User: One histidine in a loop of this target is touched by residues from all three binding loops of a nanobody. The target is a chalcone isomerase domain-containing protein from Alteromonadales, and the sequence may be just one domain of it. I'd like to know which changes in the nanobody suit this site. Here are the two chains.
Target sequence: MRKLPSKSFKHSLFSLLFIVCVNSHHAIASNHLTDHLKMVGQGEMSWLFIDLYQASLYSPSGKYNEKQYPQALHIVYQKNIDKQHLISATEKEWQKLGLNPQQAPYWLDALGQLWPDIKKGDELLFMVEEDGSGYFYHNQKLLGAINSEQFSHAFLSIWLSQNTSEPQLRQQLIGK
Starting nanobody: EVQLVESGGGLVQAGGSLRLSCVASGITISKRRMAWYRQPPGNERDWVATIGRKSAYYADSVKGRFTVSRDNAKNTLYLQMNSLEPEDTATYYCWDLRDTIWGQGTLVTVSS

Predicted starting complex, target first:
């Protein structure tokens, strides 16, 4: 009888073993970088029913206002991704948006020097400071900065442009 | 090398006031978001306040009682704590958000 879940001691043992394995993969430090900010929205990026990452947008008010900083985009990856794939995806999204073709090669080179290969469970946070400069953090450790508001806007536009390749993710990130 | 040194902690009675200082070296705090955190005994570090160039932000538990400020000439961050309660007892840390650098902490004990 499926309605005999009161014999949960066997299912609890199985569930406990599963929980222990899951907990081992999720032991990460708290992320203080966004404690003073409010979540605007959160969404998931999936491709062919495979979850690639979860993304969250942060701002001081909890509301999305284009080019009002600080802002943070926080990504928790669900798959291993080589940095060359991250760079190639960034290039393709910028090409689709028609953003900054003269600067894009230099920005892609800078990202190639900053970004690591991504392992499942890794976090990448992009913080745009009050002056528009963008900072990348990997698992809460500073990778470096690109001191250009034009870069920060172009990078966030991948998710937040009205012409984004992922309009459902955009709606979730901006809290709609 | 960035260093943050907190001071001004001590024992104070409930209802009292205390001013904490954080002297920074290796950075210029006037152009950064700086924060105060506290760690109650046996607990995790909790966010208290953050100051940016134009704005200050406060945890709900300290709004109206605590004020974050800075003196750019002394490169020093302050936390003015008024109307202290026993639950404010903690080690207080200053934190540089951009470079994720913590200070050593200063202990505040609020007696009832």
């Amino acid at each position: 009888m499926r309605k005999l879940p009161s014999k949960s001691f066997k299912h609890s043992l199985f569930s406990l073993l599963f929980i222990v394995c899951v907990n081992s993969h999720h032991a990460i430090a708290s992320n203080h970088l966004t404690d003073h900010l409010k979540m605007v929205g959160q969404g998931e990026m999936s491709w062919l029913f495979i979850d690639l990452y979860q993304a969250s947008l942060y701002s001081p008010s909890g509301k999305y206002n284009e080019k009002q900083y600080p802002q943070a985009l926080h990504i928790v990856y669900q798959k291993n991704i080589d940095k060359q794939h991250l760079i190639s995806a960034t290039e393709k999204e910028w090409q689709k948006l028609g953003l900054n073709p003269q600067q894009a090669p230099y920005w892609l080179d800078a990202l190639g020097q900053l970004w690591p290969d991504i392992k499942k469970g890794d976090e990448l946070l992009f913080m745009v400071e009050e002056d528009g400069s963008g900072y990348f953090y990997h698992n809460q450790k500073l990778l470096g900065a690109i001191n250009s508001e034009q870069f920060s806007h172009a990078f966030l536009s991948i998710w937040l442009s009205q012409n984004t390749s992922e309009p459902q993710l955009r709606q979730q990130l901006i809290g709609k | 090398e960035v260093q943050l040194v907190e001071s001004g902690g001590g024992l104070v009675q409930a209802g009292g006031s205390l001013r904490l200082s954080c002297v920074a070296s290796g950075i210029t705090i006037s152009k950064r978001r700086m924060a105060w955190y506290r760690q109650p005994p046996g607990n995790e570090r909790d966010w208290v306040a953050t100051i940016g160039r134009k704005s200050a932000y406060y945890a709900d538990s300290v709004k109206g009682r605590f004020t974050v400020s800075r003196d750019n000439a002394k490169n020093t961050l302050y936390l003015q704590m008024n109307s202290l309660e026993p639950e404010d007892t903690a080690t207080y840390y200053c934190w540089d958000l951009r470079d994720t650098i913590w200070g050593q902490g200063t202990l505040v004990t609020v007696s009832s």

Model: The histidine is H36. Around it lie the target's loop residues H32, L33 and D35, the acidic pair E129 and E130, and the tyrosines Y135 and Y137. On the binder, R33 pairs with E129, while Y57 and L97 pack against H36. Numbering is sequential along each chain. Everything here, structures and outcomes alike, is computed; nothing has been measured. I'll call the best design so far the reference, and each variant is compared with it.

User: Start with G52 in CDR2, which makes only slight contact with E130. Does G52->F weaken or strengthen binding to the target?

Model: It weakens it, by prediction, so the starting design stays the reference. F52 does pack on E129 and Y135, but the modelled pose shifts, and R33 loses its hydrogen bond to H36 and its packing on P70. Perhaps the new aromatic contact doesn't repay those losses.

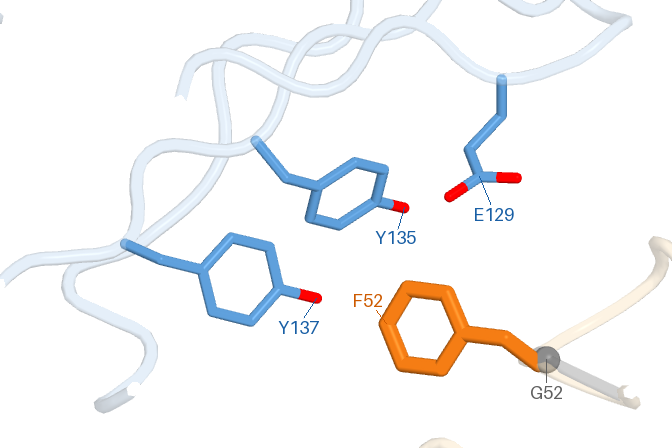
G52->F with the old binder laid onto the new pose: old side chain gray, new one orange, target residues E129, Y135 and Y137 blue. The close-ups each come from a single predicted structure, whose polar contacts are dashed; a bond that most other predictions lack is treated as absent in the text.

User: W95 in CDR3 packs on H32 and L33. Is W95->S something I'd regret ordering, binding-wise?

Model: Probably; predicted binding gets worse, and W95 stays. S95 has no steady contact with the target. New contacts from R53, K54 and S55 to D131 and E130 don't rescue the variant. A likely reason is that serine is too small to replace tryptophan's broad aromatic surface.

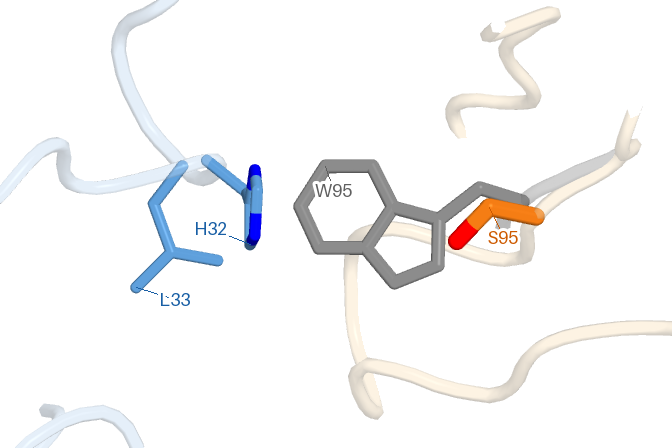
W95->S beside target residues H32 and L33.

User: R98, also in CDR3, hydrogen-bonds to Y135 and packs on it, and its backbone bonds to Y137. Would the R98->G variant bind the target better or worse than the running best?

Model: Far worse than the reference, according to the prediction, so R98 is kept. The model can't place this variant reliably, so there are no new contacts to read. Glycine has no side chain with which to reach Y135, which may be part of the problem.

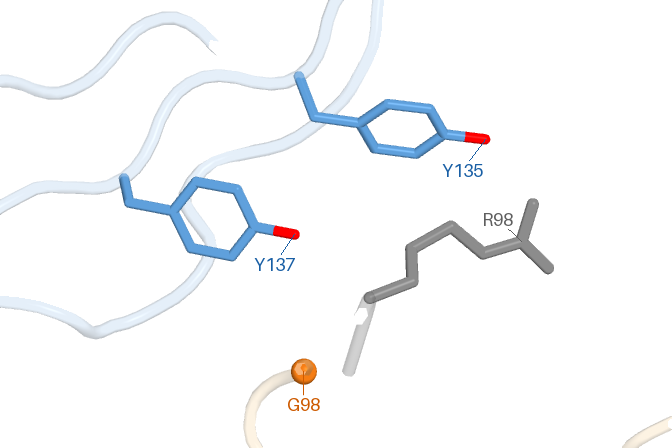
R98->G laid onto the earlier design's pose, with target residues Y135 and Y137.

User: Y57 in CDR2 packs on H36 and P60. Does swapping it, Y57->R, weaken or strengthen binding?

Model: It weakens it greatly in the prediction, and the reference is unchanged. The variant has no dependable pose, so what R57 would touch is unknown. The swap gives up an aromatic ring that rested on H36 and P60, and that loss is a plausible cause.

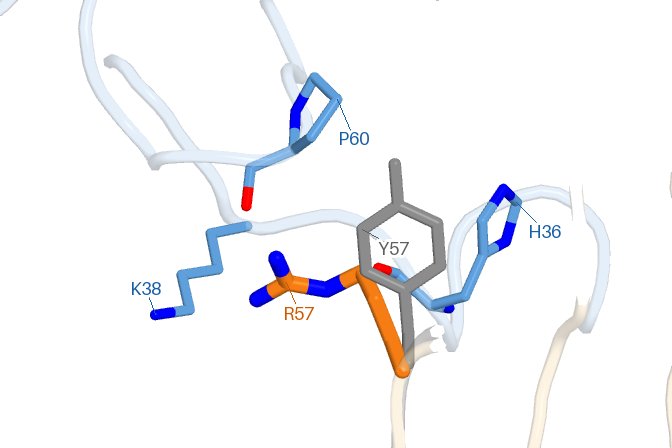
Y57->R laid onto the earlier design's pose, with target residues H36, K38 and P60.

User: T50 in CDR2 is a small side chain against H36. Would I regret ordering T50->L?

Model: Very probably; binding is expected to be much worse, and T50 stays. Once again the model settles on no trustworthy arrangement. Leucine is bulkier and fully nonpolar, so it may fit poorly where threonine sat, though no contacts are available to test that.

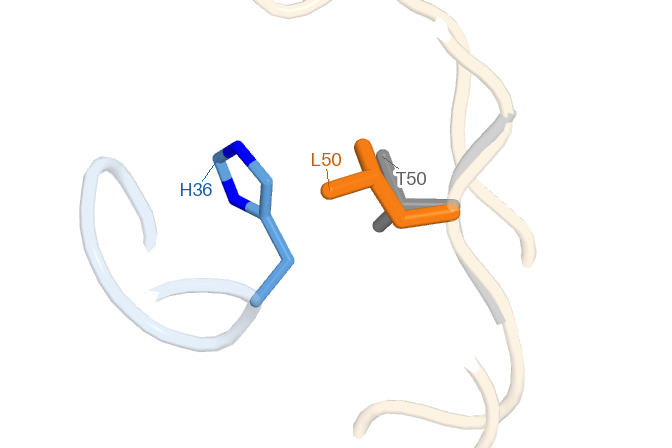
T50->L laid onto the earlier design's pose, with target residue H36.

User: And T50->M, a longer, more flexible side chain at the same place? Better or worse than the running best?

Model: Worse than the reference, by prediction, so threonine remains. M50 still packs on H36, but the pose shifts: R33 loses P70 and Y57 loses H36. The extra bulk may be what disturbs these neighbors, since keeping the H36 contact isn't enough.

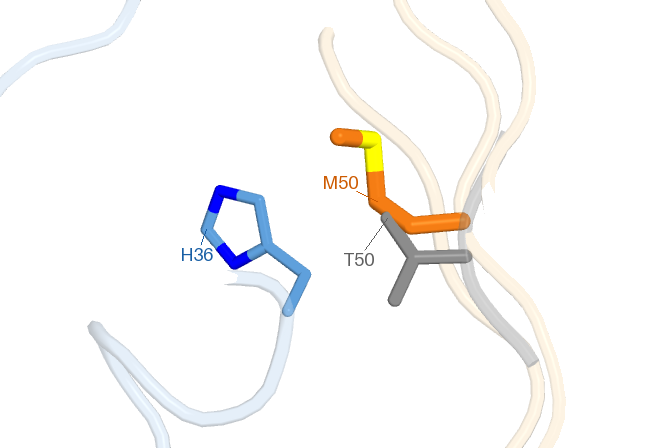
T50->M beside target residue H36.

User: Back to G52, near E130. Does G52->D weaken or strengthen binding?

Model: The prediction is a large weakening, and the swap is dropped. No reliable pose comes out, so this reason is only an inference: aspartate puts a negative charge near the target's own acids, E129 and E130, where like charges would repel.

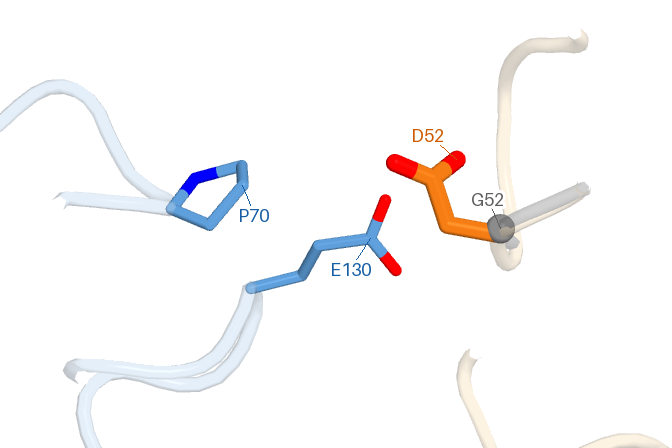
G52->D laid onto the earlier design's pose, with target residues P70 and E130.

User: If arginine fails at 57, what about an uncharged side chain? Is Y57->M something I'd regret ordering?

Model: Yes, most likely; predicted binding is far worse, and Y57 stays in the reference. The model has no confident placement here either. Methionine is nonpolar but not aromatic, so removing the charge doesn't replace what tyrosine offers H36 and P60.

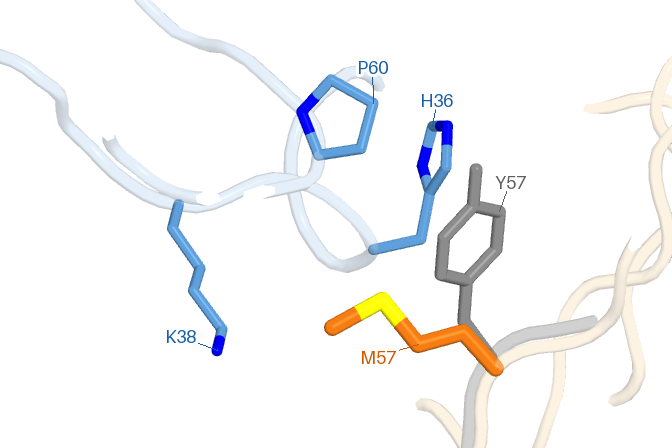
Y57->M laid onto the earlier design's pose, with target residues H36, K38 and P60.

User: R33 in CDR1 forms a salt bridge with E129, hydrogen-bonds to H36, and packs on H36 and P70. Would R33->L bind better or worse than the running best?

Model: Worse than the reference, the model predicts, so R33 is retained. L33 on the binder still packs on H36 and E129, but an uncharged side chain can't form the salt bridge. R98 picks up a salt bridge with E129 instead, yet W95 and T100 lose packing on the target's L33 and Y137.

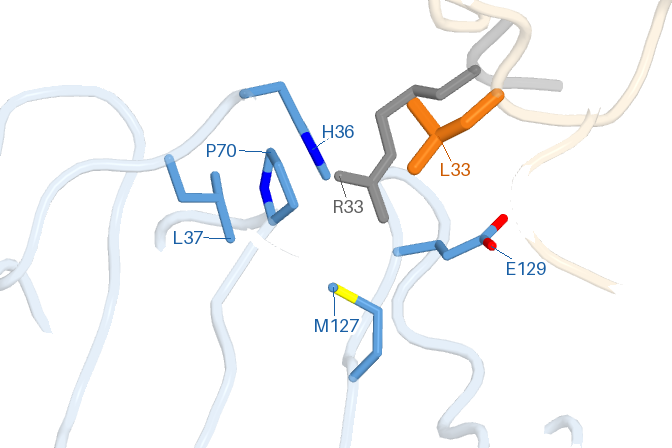
R33->L with target residues H36, L37, P70, M127 and E129.

User: R98->K keeps the positive charge at 98. Does it weaken or strengthen binding?

Model: It weakens it, and by a large margin in the prediction; arginine stays. The pose is too uncertain to show what K98 does. Charge alone evidently isn't enough to preserve the predicted binding, but the contacts can't say what else is missing.

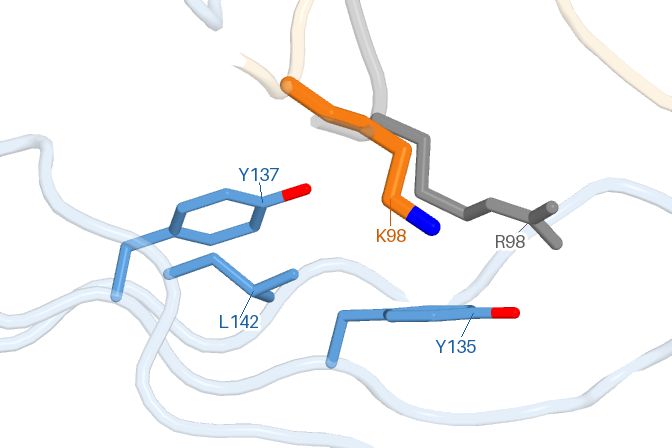
R98->K laid onto the earlier design's pose, with target residues Y135, Y137 and L142.

User: Would R98->P, which gives up the charge and stiffens the loop, be one to regret?

Model: Probably; binding is predicted to be worse, and the reference stands. P98 keeps its packing on Y135 and its backbone bond to Y137, but the side-chain hydrogen bond to Y135 goes. R33 also loses its bond to H36. Losing those polar contacts may explain the drop.

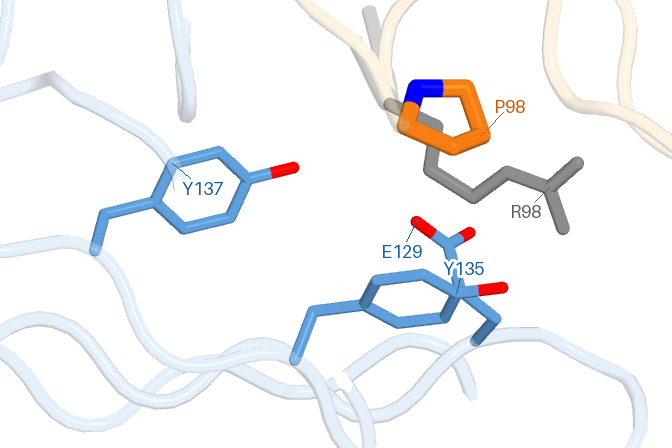
R98->P with target residues E129, Y135 and Y137.

User: T100 in CDR3 packs on Y137. Would T100->S, a slightly smaller side chain, do better or worse than the running best?

Model: Neither; it's predicted to be about the same, and the swap isn't carried forward. S100 makes no steady contact, while R53 gains a salt bridge with D131. The packing on Y137 seems to have mattered little, or the new bridge offsets it.

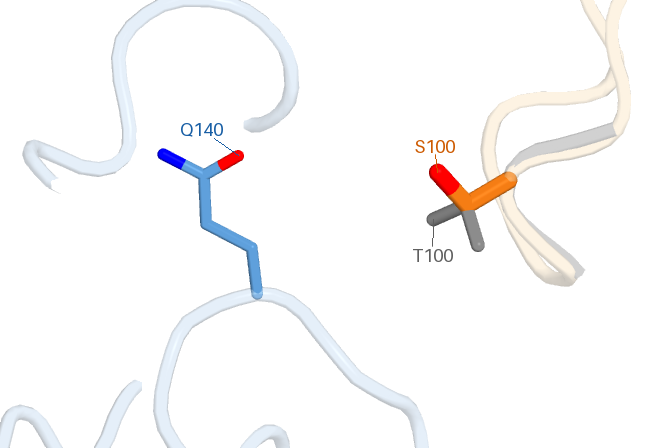
T100->S with the old binder laid onto the new pose, and target residue Q140.

User: Return to R33, the partner of E129. Does R33->P weaken or strengthen binding?

Model: It weakens it severely, by prediction, so R33 stays. The model offers no pose worth reading. Proline, like leucine, can't supply the positive charge that faces E129, and its rigidity may add to the trouble in CDR1.

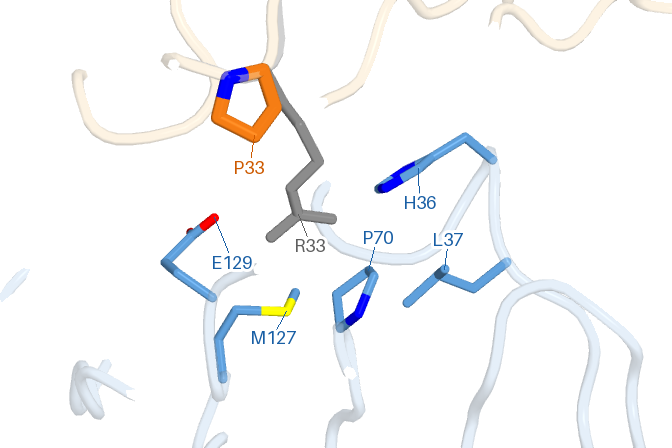
R33->P laid onto the earlier design's pose, with target residues H36, L37, P70, M127 and E129.

User: One more nonpolar option at 57: is Y57->L a swap I'd regret ordering?

Model: Very likely; predicted binding is far worse, and tyrosine is kept. The pose is again unreliable. Leucine, like arginine and methionine, lacks an aromatic ring, so all three results fit a need for one here.

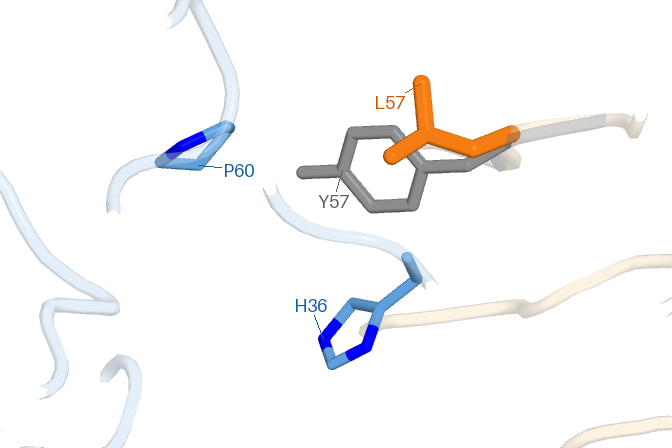
Y57->L laid onto the earlier design's pose, with target residues H36 and P60.

User: L97 in CDR3 packs on H36. Would L97->Q, which makes it polar, bind better or worse than the running best?

Model: Better than the reference, by prediction, so the design with Q97 becomes the new reference. Q97 packs on the target's L33, hydrogen-bonds to E129, and bonds to Y137 through its backbone. R53 and K54 also gain contacts with D131 and E130, though R98 loses its bond to Y135. A polar side chain probably suits E129 better than leucine does.

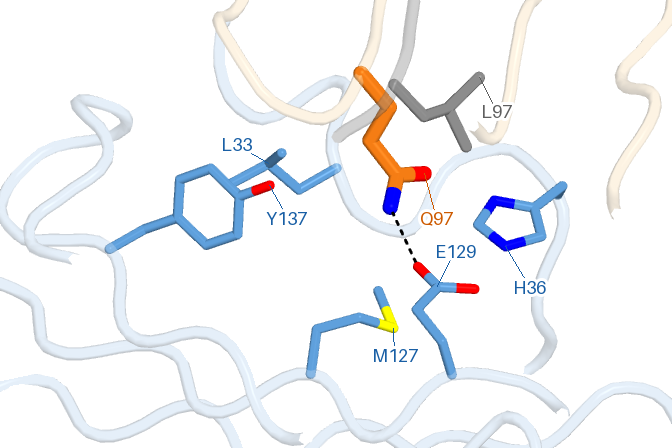
L97->Q with target residues L33, H36, M127, E129 and Y137.

User: With Q97 now in the reference, does Q97->Y weaken or strengthen binding?

Model: Neither; it's predicted to hold steady, and Q97 stays. Y97 packs on L33 and H36, and trades the bond to E129 for one to H36. Both side chains can pack and hydrogen-bond, which may be why they come out level.

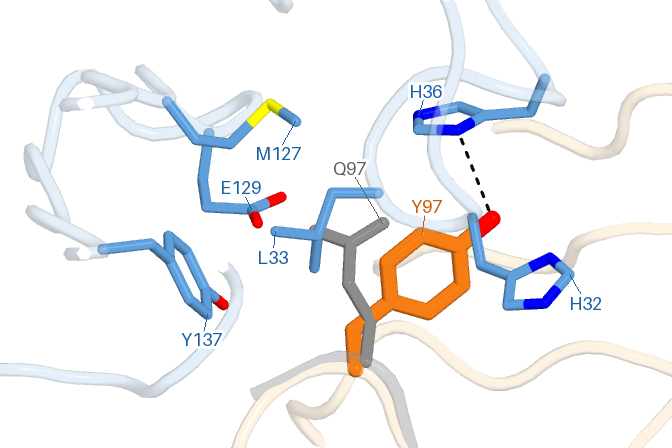
Q97->Y with target residues H32, L33, H36, M127, E129 and Y137.

User: K54 in CDR2 packs on E130 and bonds to it through its backbone. Is K54->N something I'd regret ordering?

Model: Not really; predicted binding is about unchanged, and K54 is kept. N54 loses the packing but retains the backbone bond to E130. That bond doesn't depend on lysine's side chain, which may be why the swap costs so little.

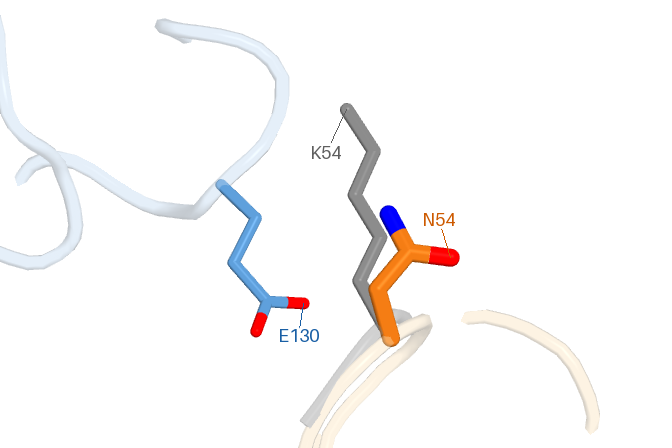
K54->N beside target residue E130.

User: Try G52->F again, this time with Q97 in place. Better or worse than the running best?

Model: Better than the reference, the model predicts, so F52 joins Q97 in the new reference. F52 packs on E129 and Y135, as it did in the starting design. The pose shifts here too, but now R33 gains a bond to Y137, S55 packs on E130 and Y57 packs on P70, while R33 and T50 lose H36. The same swap was unfavorable with L97, so its value appears to depend on context; the contacts don't fully explain why.

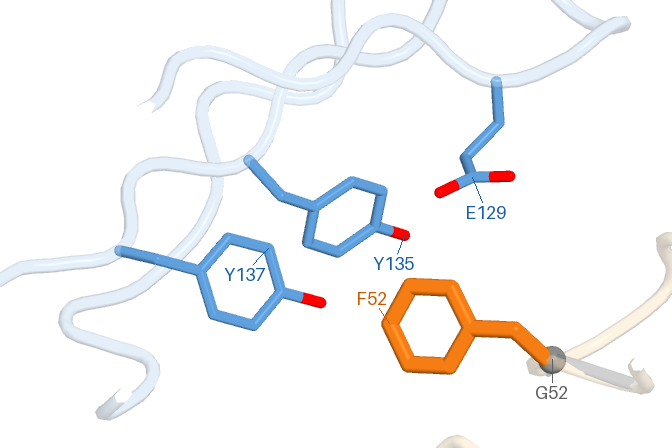
G52->F in the Q97 design, with the old binder laid onto the new pose and target residues E129, Y135 and Y137.

User: So which design is best overall?

Model: The one carrying both L97->Q and G52->F, predicted to bind far better than the start, with moderate confidence in its modelled interface.
Final nanobody: EVQLVESGGGLVQAGGSLRLSCVASGITISKRRMAWYRQPPGNERDWVATIFRKSAYYADSVKGRFTVSRDNAKNTLYLQMNSLEPEDTATYYCWDQRDTIWGQGTLVTVSS

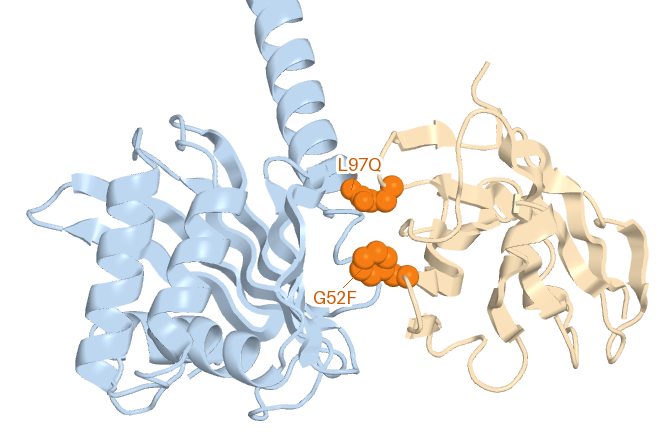
The whole final complex, target pale blue and binder pale orange, with the side chains that differ from the start as orange spheres.

User: What does this target want from a binder?

Model: The predictions favor a positive charge at 33, where R33 pairs with E129; leucine and proline both do worse. They favor tyrosine at 57, which in the final model packs on H36 and P70 and hydrogen-bonds to E129. An aromatic at 95 suits H32, and serine is a poor substitute. At 97, a side chain that can both pack on L33 and hydrogen-bond looks best, with glutamine and tyrosine about level.

Position 52 can take phenylalanine against E129 and Y135, but only the version with Q97 gains from it. Avoid aspartate there, close to the target's acids. Keep position 50 small, since leucine and methionine both hurt. Keep arginine at 98 too, with some doubt: glycine, lysine and proline all lose ground in the starting design, yet R98 has no listed contact in the final model. Positions 54 and 100 seem tolerant of the one modest change tried at each.